The target is a WXG100 family type VII secretion target from Clostridiaceae.

Target sequence: MSSRSEIRFNFRTAIKQAERLETSASQLKKLANTSLENSLDTLSGSWKGENASAYIKKGVILQKDIAATSEELNRVAADIRRIAKRIYDAEMEALRIASKRDY

Starting minibinder sequence: DKRELKRRAIKVAIKGLEKMFRIPRLLKKVKRLIKRLKSSHDDDDAMKITEEILEYLPKIIKTIRILIKLLKELSSIAEALSRMSS

Co-folded model of the target and the binder:
């Protein structure tokens, strides 16, 4: 096991996790904009009173926070992809320099 | 029945908010690590920071999956209450 082999493996793992974040953010945002929004609209029309108002208020807060967090998750995933590429490029440059000196 | 579903909806919404609050806290730690990594030009330091980021990501993804399950449950309860509207 070499540290160069582990570095390349960690690079691919970082990209895979960034993809998982993006997929998770998309799923969460989709549910907030469809299922949760429809649920709030349905209940506001059929459920009245103080408890109904509390539920809808909590749901609206949740929907808003999901939208903001989904954008943040995608931004983090983009940063992880960019950083992983920089680490990979630095690894390849180090290998190039080392092979040149061995000549 | 209808009363029980309404109580359930509030409980699930509260639990959803609890899970939601956890995600930004975990993201704050990851964002600090990303900022350190952007400033790093040392390969060994960058490797260590990347490994630390990768430890947080499964925790975030797991929390999101729980939240997704709670949102699906809220939708189901809302549909049931809608069918009972009278």
């Amino acid at each position: 096991m070499s540290s160069r082999s582990e570095i390349r493996f960690n690079f691919r793992t970082a990209i895979k996790q960034a993809e998982r974040l993006e997929t998770s953010a998309s799923q969460l945002k989709k549910l907030a904009n469809t299922s949760l929004e429809n649920s709030l609209d349905t209940l506001s029309g059929s459920w009245k009173g103080e408890n109904a108002s509390a539920y809808i208020k909590k749901g609206v807060i949740l929907q808003k926070d999901i939208a903001a967090t989904s954008e943040e998750l995608n931004r983090v995933a983009a940063d992880i992809r960019r950083i992983a590429k920089r680490i990979y490029d630095a690894e390849m440059e180090a290998l190039r320099i080392a092979s040149k000196r061995d000549y | 029945d209808k009363r029980e579903l309404k109580r359930r909806a509030i409980k699930v919404a509260i639990k959803g908010l609890e899970k939601m609050f956890r995600i930004p806290r975990l993201l704050k730690k990851v964002k600090r690590l990303i900022k350190r990594l952007k400033s790093s030009h040392d390969d060994d330091d960058a490797m260590k920071i990347t490994e630390e980021i990768l430890e947080y990501l499964p925790k975030i993804i797991k929390t999101i999956r729980i939240l997704i399950k709670l949102l699906k449950e809220l939708s189901s309860i809302a549909e049931a209450l809608s069918r009972m509207s009278s």

All structures and outcomes described here are computed predictions, and none has been measured.

The first candidate, V30L/L81V, is less likely to bind, by the model, than the starting design, which remains the working design. On the binder's first helix, Leu30 firms up a marginal contact with target Val76, while on the second, Val81 still meets target Leu43. Valine is shorter than leucine and less suited to a helix, which may be the cost, but the contacts do not explain the decline.

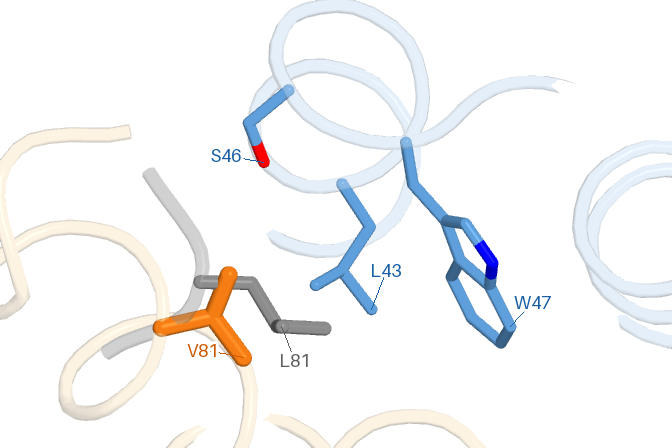
The L81V edit beside target Leu43, Ser46 and Trp47, with the old side chain gray, the new one orange and target residues blue. Dashes in these pictures mark polar contacts in a single prediction; a bond that most other predictions lack is treated as absent in the text.

K72F leaves the predicted likelihood of binding about the same and is not kept. Lysine and phenylalanine at this second-helix position both rest against target Leu31, suggesting that the lysine's aliphatic stem already supplies what a ring could offer. Elsewhere, binder Ile10 and Ala13 lose touch with target Trp47 and Tyr55, respectively.

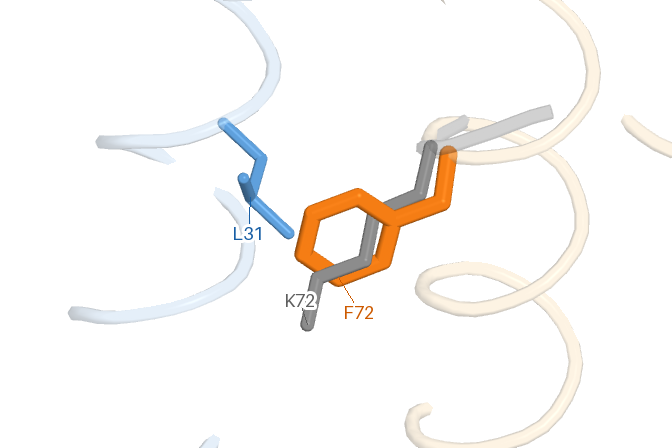
The K72F edit next to target Leu31.

With L67M/K72M, the model finds binding far less likely, and both edits are dropped. Binder Leu67, on the second helix, lies against target Leu28 and Ile66, whereas Met67 only grazes them and Leu62. Met72 likewise barely reaches target Leu31. Flexible methionine may fill this hydrophobic surface poorly, although neither edit can be blamed alone.

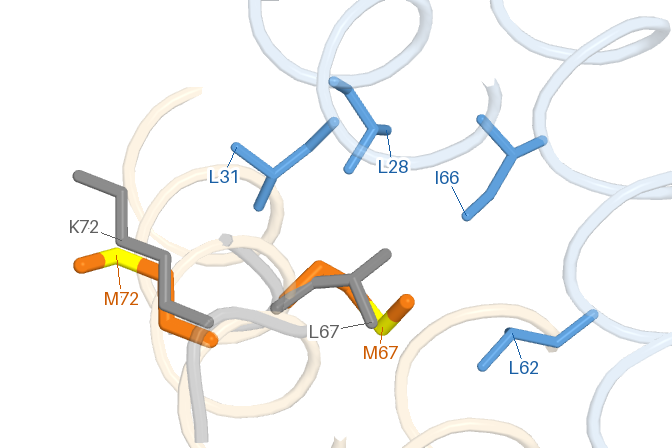
L67M/K72M with target Leu28, Leu31, Leu62 and Ile66.

K6V/L17M, both on the first helix, makes binding less likely in the model and is set aside. Val6 retains the contact with target Trp47. Met17 keeps target Lys58 and Leu62 but gives up Ile61, and binder Ala9, Ile10 and Ile14 part from target Tyr55, Asn51 and Lys58, respectively. This loosening plausibly outweighs a new salt bridge between binder Asp43 and target Arg86.

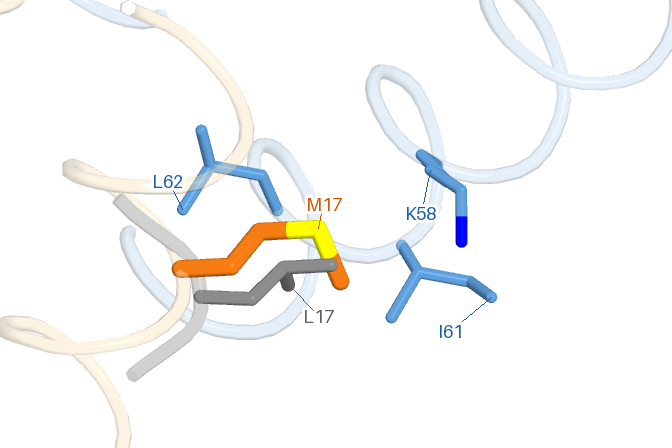
L17M alongside target Lys58, Ile61 and Leu62.

The A13W/E51T candidate is predicted to be far less likely to bind and is discarded. Where Ala13 touches only target Tyr55, tryptophan also reaches Leu40, Gly59 and Leu62 and hydrogen-bonds to the Tyr55 backbone. Yet its first-helix neighbours Ala9, Ile10 and Ile14 lose contacts, as though the bulky ring were wedging the helix away. Binder position 51 has no steady partner before or after, so tryptophan is the likelier cause.

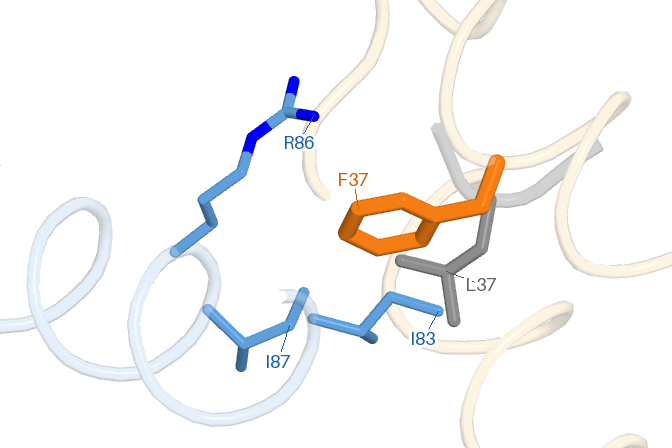
A13W among target Leu40, Tyr55, Gly59 and Leu62.

For I10W/L17F, modelled binding is far less likely, and the working design stands. Trp10 trades the isoleucine's contacts with target Trp47 and Asn51 for Ala54 and Lys58, keeping Tyr55, while Phe17 loses target Ile61. Binder Ile14 also separates from target Lys58, and binder Leu71 from target Leu62. Together, the rings may be too large for this stretch of the first helix.

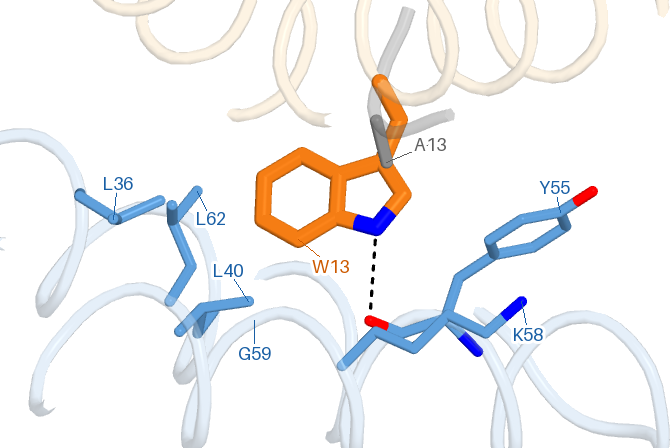
I10W with target Trp47, Asn51, Ala54, Tyr55 and Lys58.

L27I is about as likely to bind as the working design, by the model, and is not adopted. Leu27 on the first helix spans target Glu72, Leu73 and Val76, but isoleucine reaches only Leu73. Binder Ile61 meanwhile gains target Leu21. Either that compensates or the leucine's wider reach matters little.

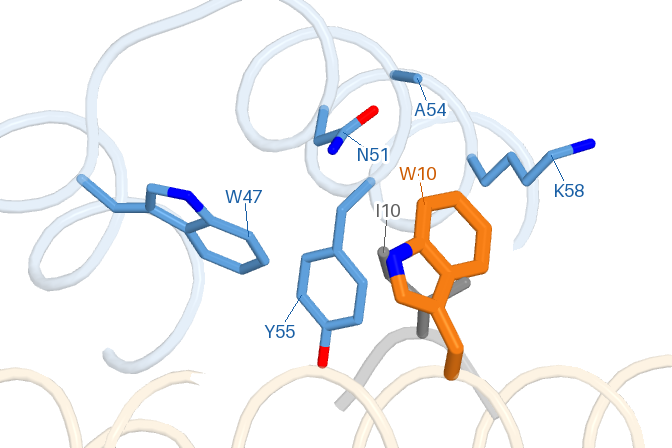
L27I facing target Thr69, Glu72, Leu73 and Val76.

L71I makes the binder more likely to bind, by the model, and enters the working design. On the second helix, Leu71 meets target Leu62 and Ile66, and isoleucine keeps Ile66 while exchanging Leu62 for Leu31. Target Trp47 also changes partners, from binder Ile10 to Leu81. Branching closer to the backbone may seat the helix better among these aliphatic residues, at least in this sequence.

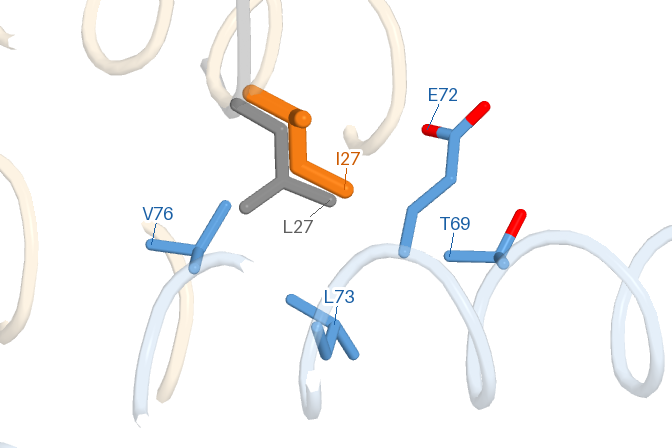
L71I among target Leu28, Leu31, Leu36, Leu62 and Ile66.

P24E/L37A raises the predicted likelihood of binding, and both edits are carried forward. Near the end of the first helix, Ala37 keeps the leucine's contact with target Ile83 and adds a backbone hydrogen bond to Arg86. Binder Lys38 now reaches target Asp79 and Ile83, though close to the like-charged Arg82, while binder Ile23 and Ile34 lose target Thr69 and Ile83, respectively. Glu24 replaces a proline that only brushes Thr69, and sits unfavourably near target Asp65. Removing a mid-helix proline and allowing a closer approach at position 37 could each help, but their shares are unknown.

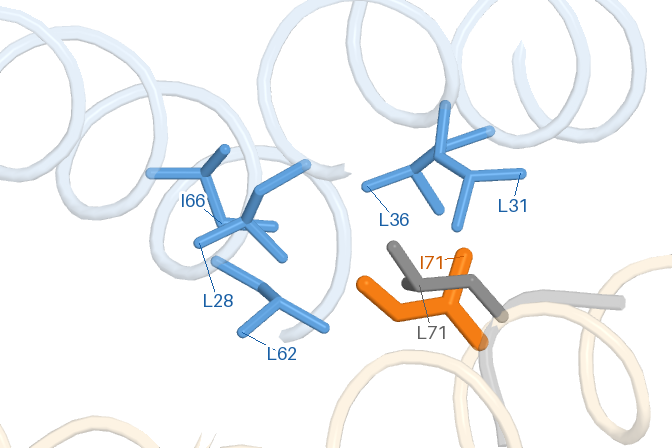
"L71I" 



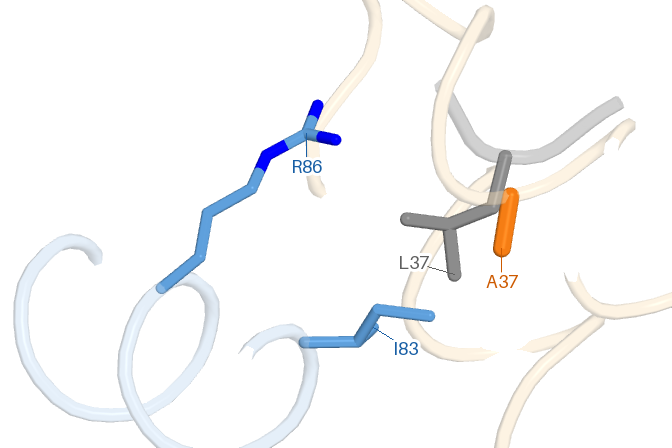
L37A beside target Ile83 and Arg86.

The reversal I71L makes no clear difference to how likely the model finds binding, so isoleucine stays. In the working design, Ile71 now only skims the target, whereas leucine sits firmly against target Leu31, Leu36 and Ile66. Binder Lys72 and Leu74, however, lose target Leu31 and Tyr55, respectively. The earlier advantage of isoleucine therefore seems to depend on the surrounding sequence.

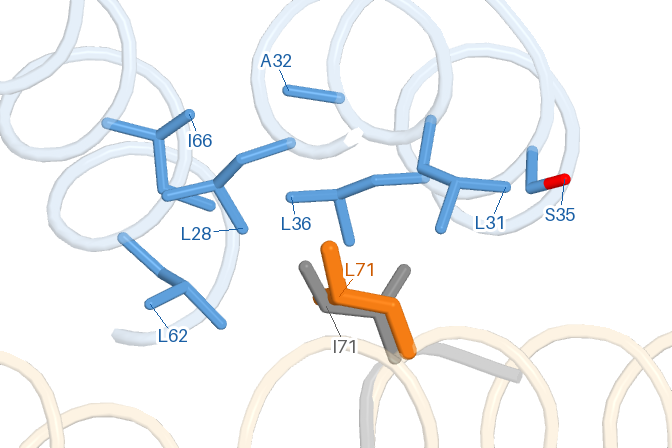
I71L with target Leu31, Ser35, Leu36 and Ile66.

I34Y/M47V is far less likely to bind, by the model, and is rejected. In the working design, Ile34 on the first helix meets target Val76 and Asp79, and Met47 on the second lies against target Met1, Arg8, Phe9 and Ile87. The edited binder cannot be placed reliably, so its contacts are unknown. Tyrosine may crowd the first site, or valine may underfill the second.

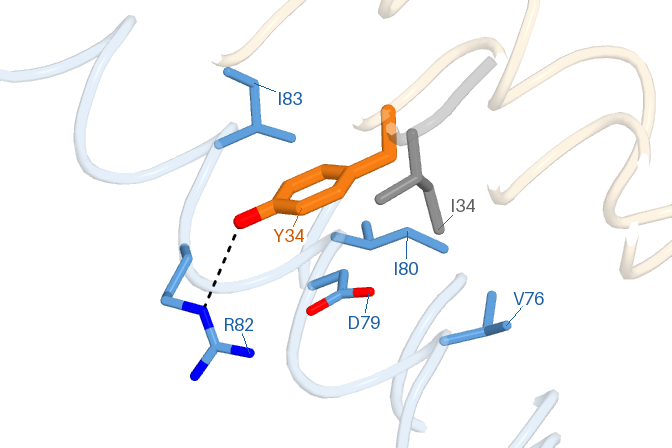
I34Y with target Val76, Asp79, Ile80, Arg82 and Ile83.

The computed likelihood of binding holds level with L17M/K38R, which is not retained. Arg38 reproduces the lysine's salt bridge with target Asp79, its contact with Ile83 and its proximity to Arg82, as befits a conserved charge. Met17 keeps target Lys58 but loses Ile61 and Leu62, while binder Ile71 gains target Leu36. Since methionine is tolerated here, it need not be the sole cause of the K6V/L17M result.

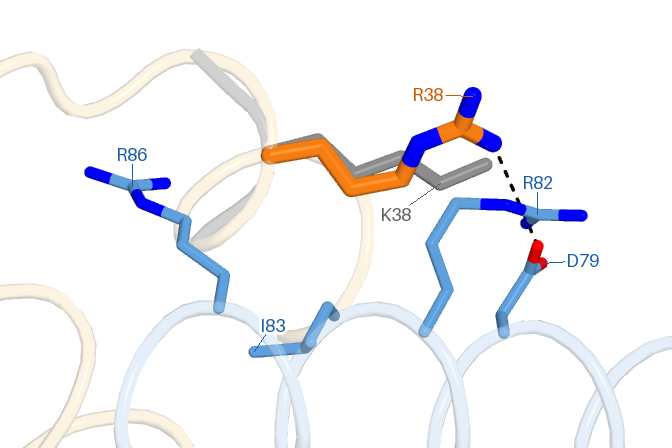
K38R near target Asp79, Arg82, Ile83 and Arg86.

I34F alone makes predicted binding far less likely and is discarded. Instead of target Val76 and Asp79, Phe34 meets Leu31, Ser35 and Leu36, on a distant part of the surface. Binder Ile10 loses target Tyr55, and binder Leu27 and Lys31 lose target Glu72. The pose has evidently shifted, suggesting that a ring does not fit the original site, in keeping with I34Y/M47V.

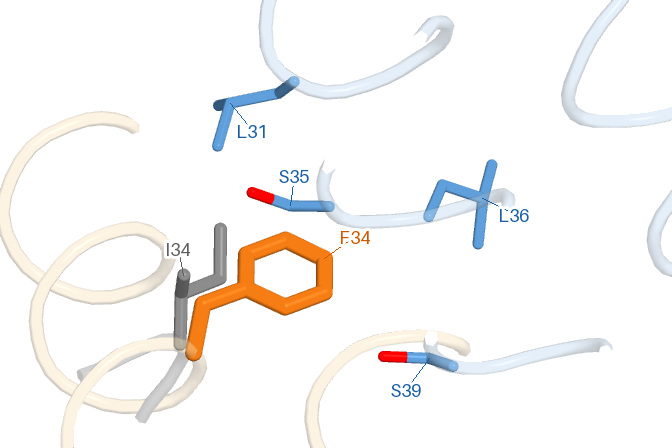
I34F with target Leu31, Ser35, Leu36 and Ser39, the old binder laid onto the new pose.

By the model, E24F/D43T is neither more nor less likely to bind, and the working design is unchanged. Phe24 replaces the charge repulsion at target Asp65 with a packing contact. Early in the second helix, Thr43 keeps target Ala90 but forfeits the aspartate's contact with Met1 and its salt bridge with Arg86. Relieving a repulsion and losing an attraction may roughly cancel.

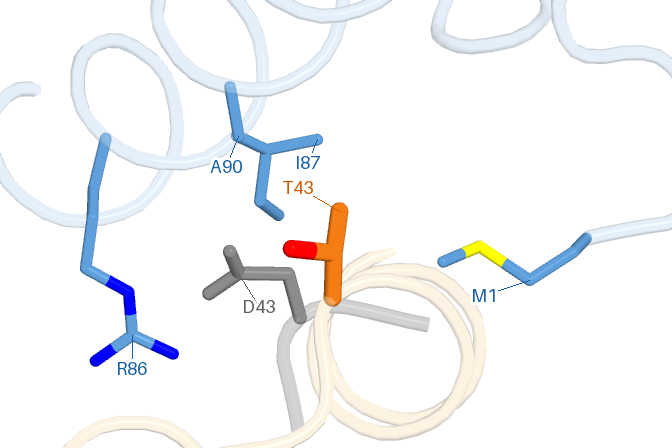
D43T beside target Met1, Arg86, Ile87 and Ala90.

L27V/K38N leaves binding about equally likely in the model and is not taken up. Val27 holds target Leu73 but loses Glu72, and Asn38 surrenders the salt bridge with target Asp79, only grazing Ile83 and Arg86. Binder Ile34 and Thr50 gain target Ile83, which may offset these losses. The charge at position 38 thus appears dispensable.

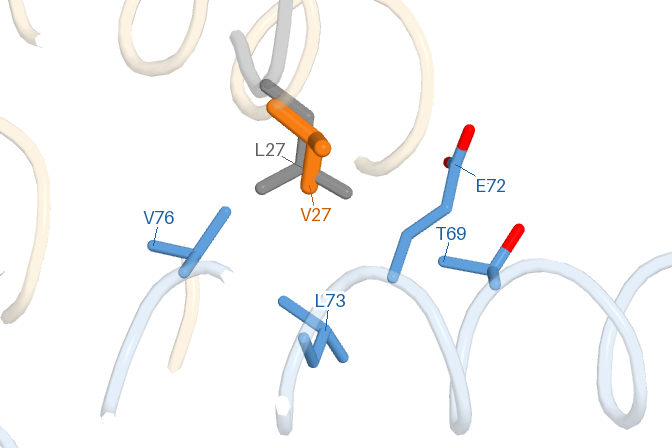
L27V opposite target Thr69, Glu72, Leu73 and Val76.

A13I/L57V is more likely to bind, by the model, and becomes the working design. Ile13 keeps target Tyr55 and adds Lys58, while Val57 on the second helix keeps target Gln17 and exchanges Ile80 for Leu21. Target Tyr55 gains binder Ile14 but loses Ala9 and Leu74. Isoleucine may fill space at position 13 without the crowding suspected for tryptophan, though neither edit is tested alone.

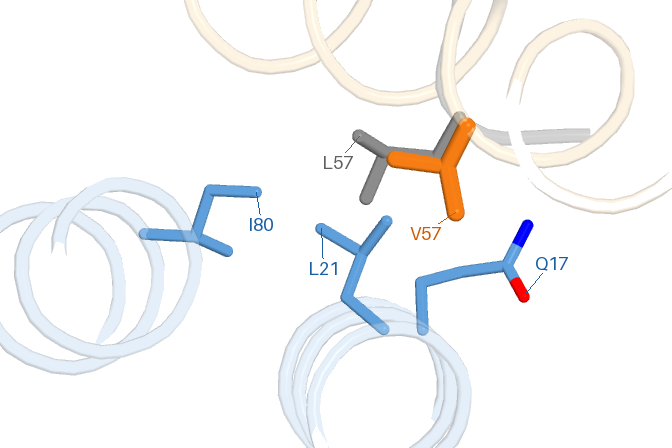
L57V with target Gln17, Leu21 and Ile80.

The best design overall carries A13I/P24E/L37A/L57V/L71I. By the model it is far more likely to bind than the starting design, and its interface is predicted with confidence.

Final sequence: DKRELKRRAIKVIIKGLEKMFRIERLLKKVKRLIKRAKSSHDDDDAMKITEEILEYVPKIIKTIRILIKLIKELSSIAEALSRMSS

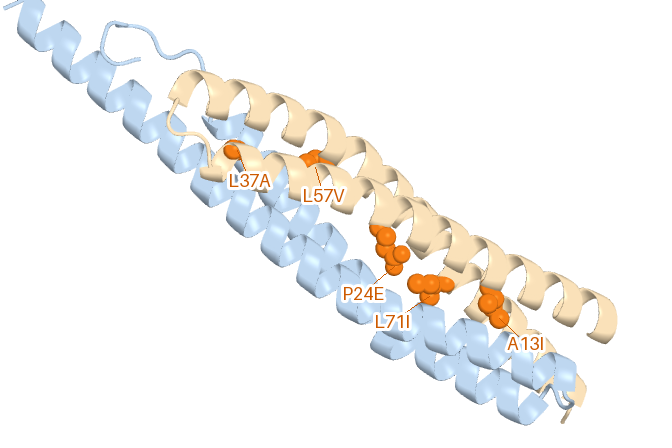
The final complex, with the target pale blue, the binder pale orange and side chains that differ from the start as orange spheres.

The predictions favour two helices that present mostly aliphatic side chains along the target. On the first, binder Ile10, Ile13 and Ile14 gather at target Tyr55, binder Leu17 and Met20 cover target Leu62, and binder Leu27 and Ile34 meet target Leu73 and Val76. On the second, binder Met47 and Thr50 engage target Phe9 and Ile87, while binder Val57, Ile64, Leu67, Ile68 and Ile71 follow the strip formed by target Leu21, Leu28, Leu31 and Leu36. Salt bridges join binder Lys31 to target Glu72, and binder Asp43 and Asp44 to the target's Arg86, Arg4 and Arg8.

The favoured combinations pair alanine at binder position 37 with removal of the proline at 24, and isoleucine at 13 with valine at 57. Positions 27, 38, 71 and 72 tolerate some variation. The predictions most clearly disfavour an aromatic ring at position 34 and, on the evidence of paired edits, large rings at 10, 13 and 17 and methionine at 67. They favour side chains sized to their sites over those that add contacts at their neighbours' expense.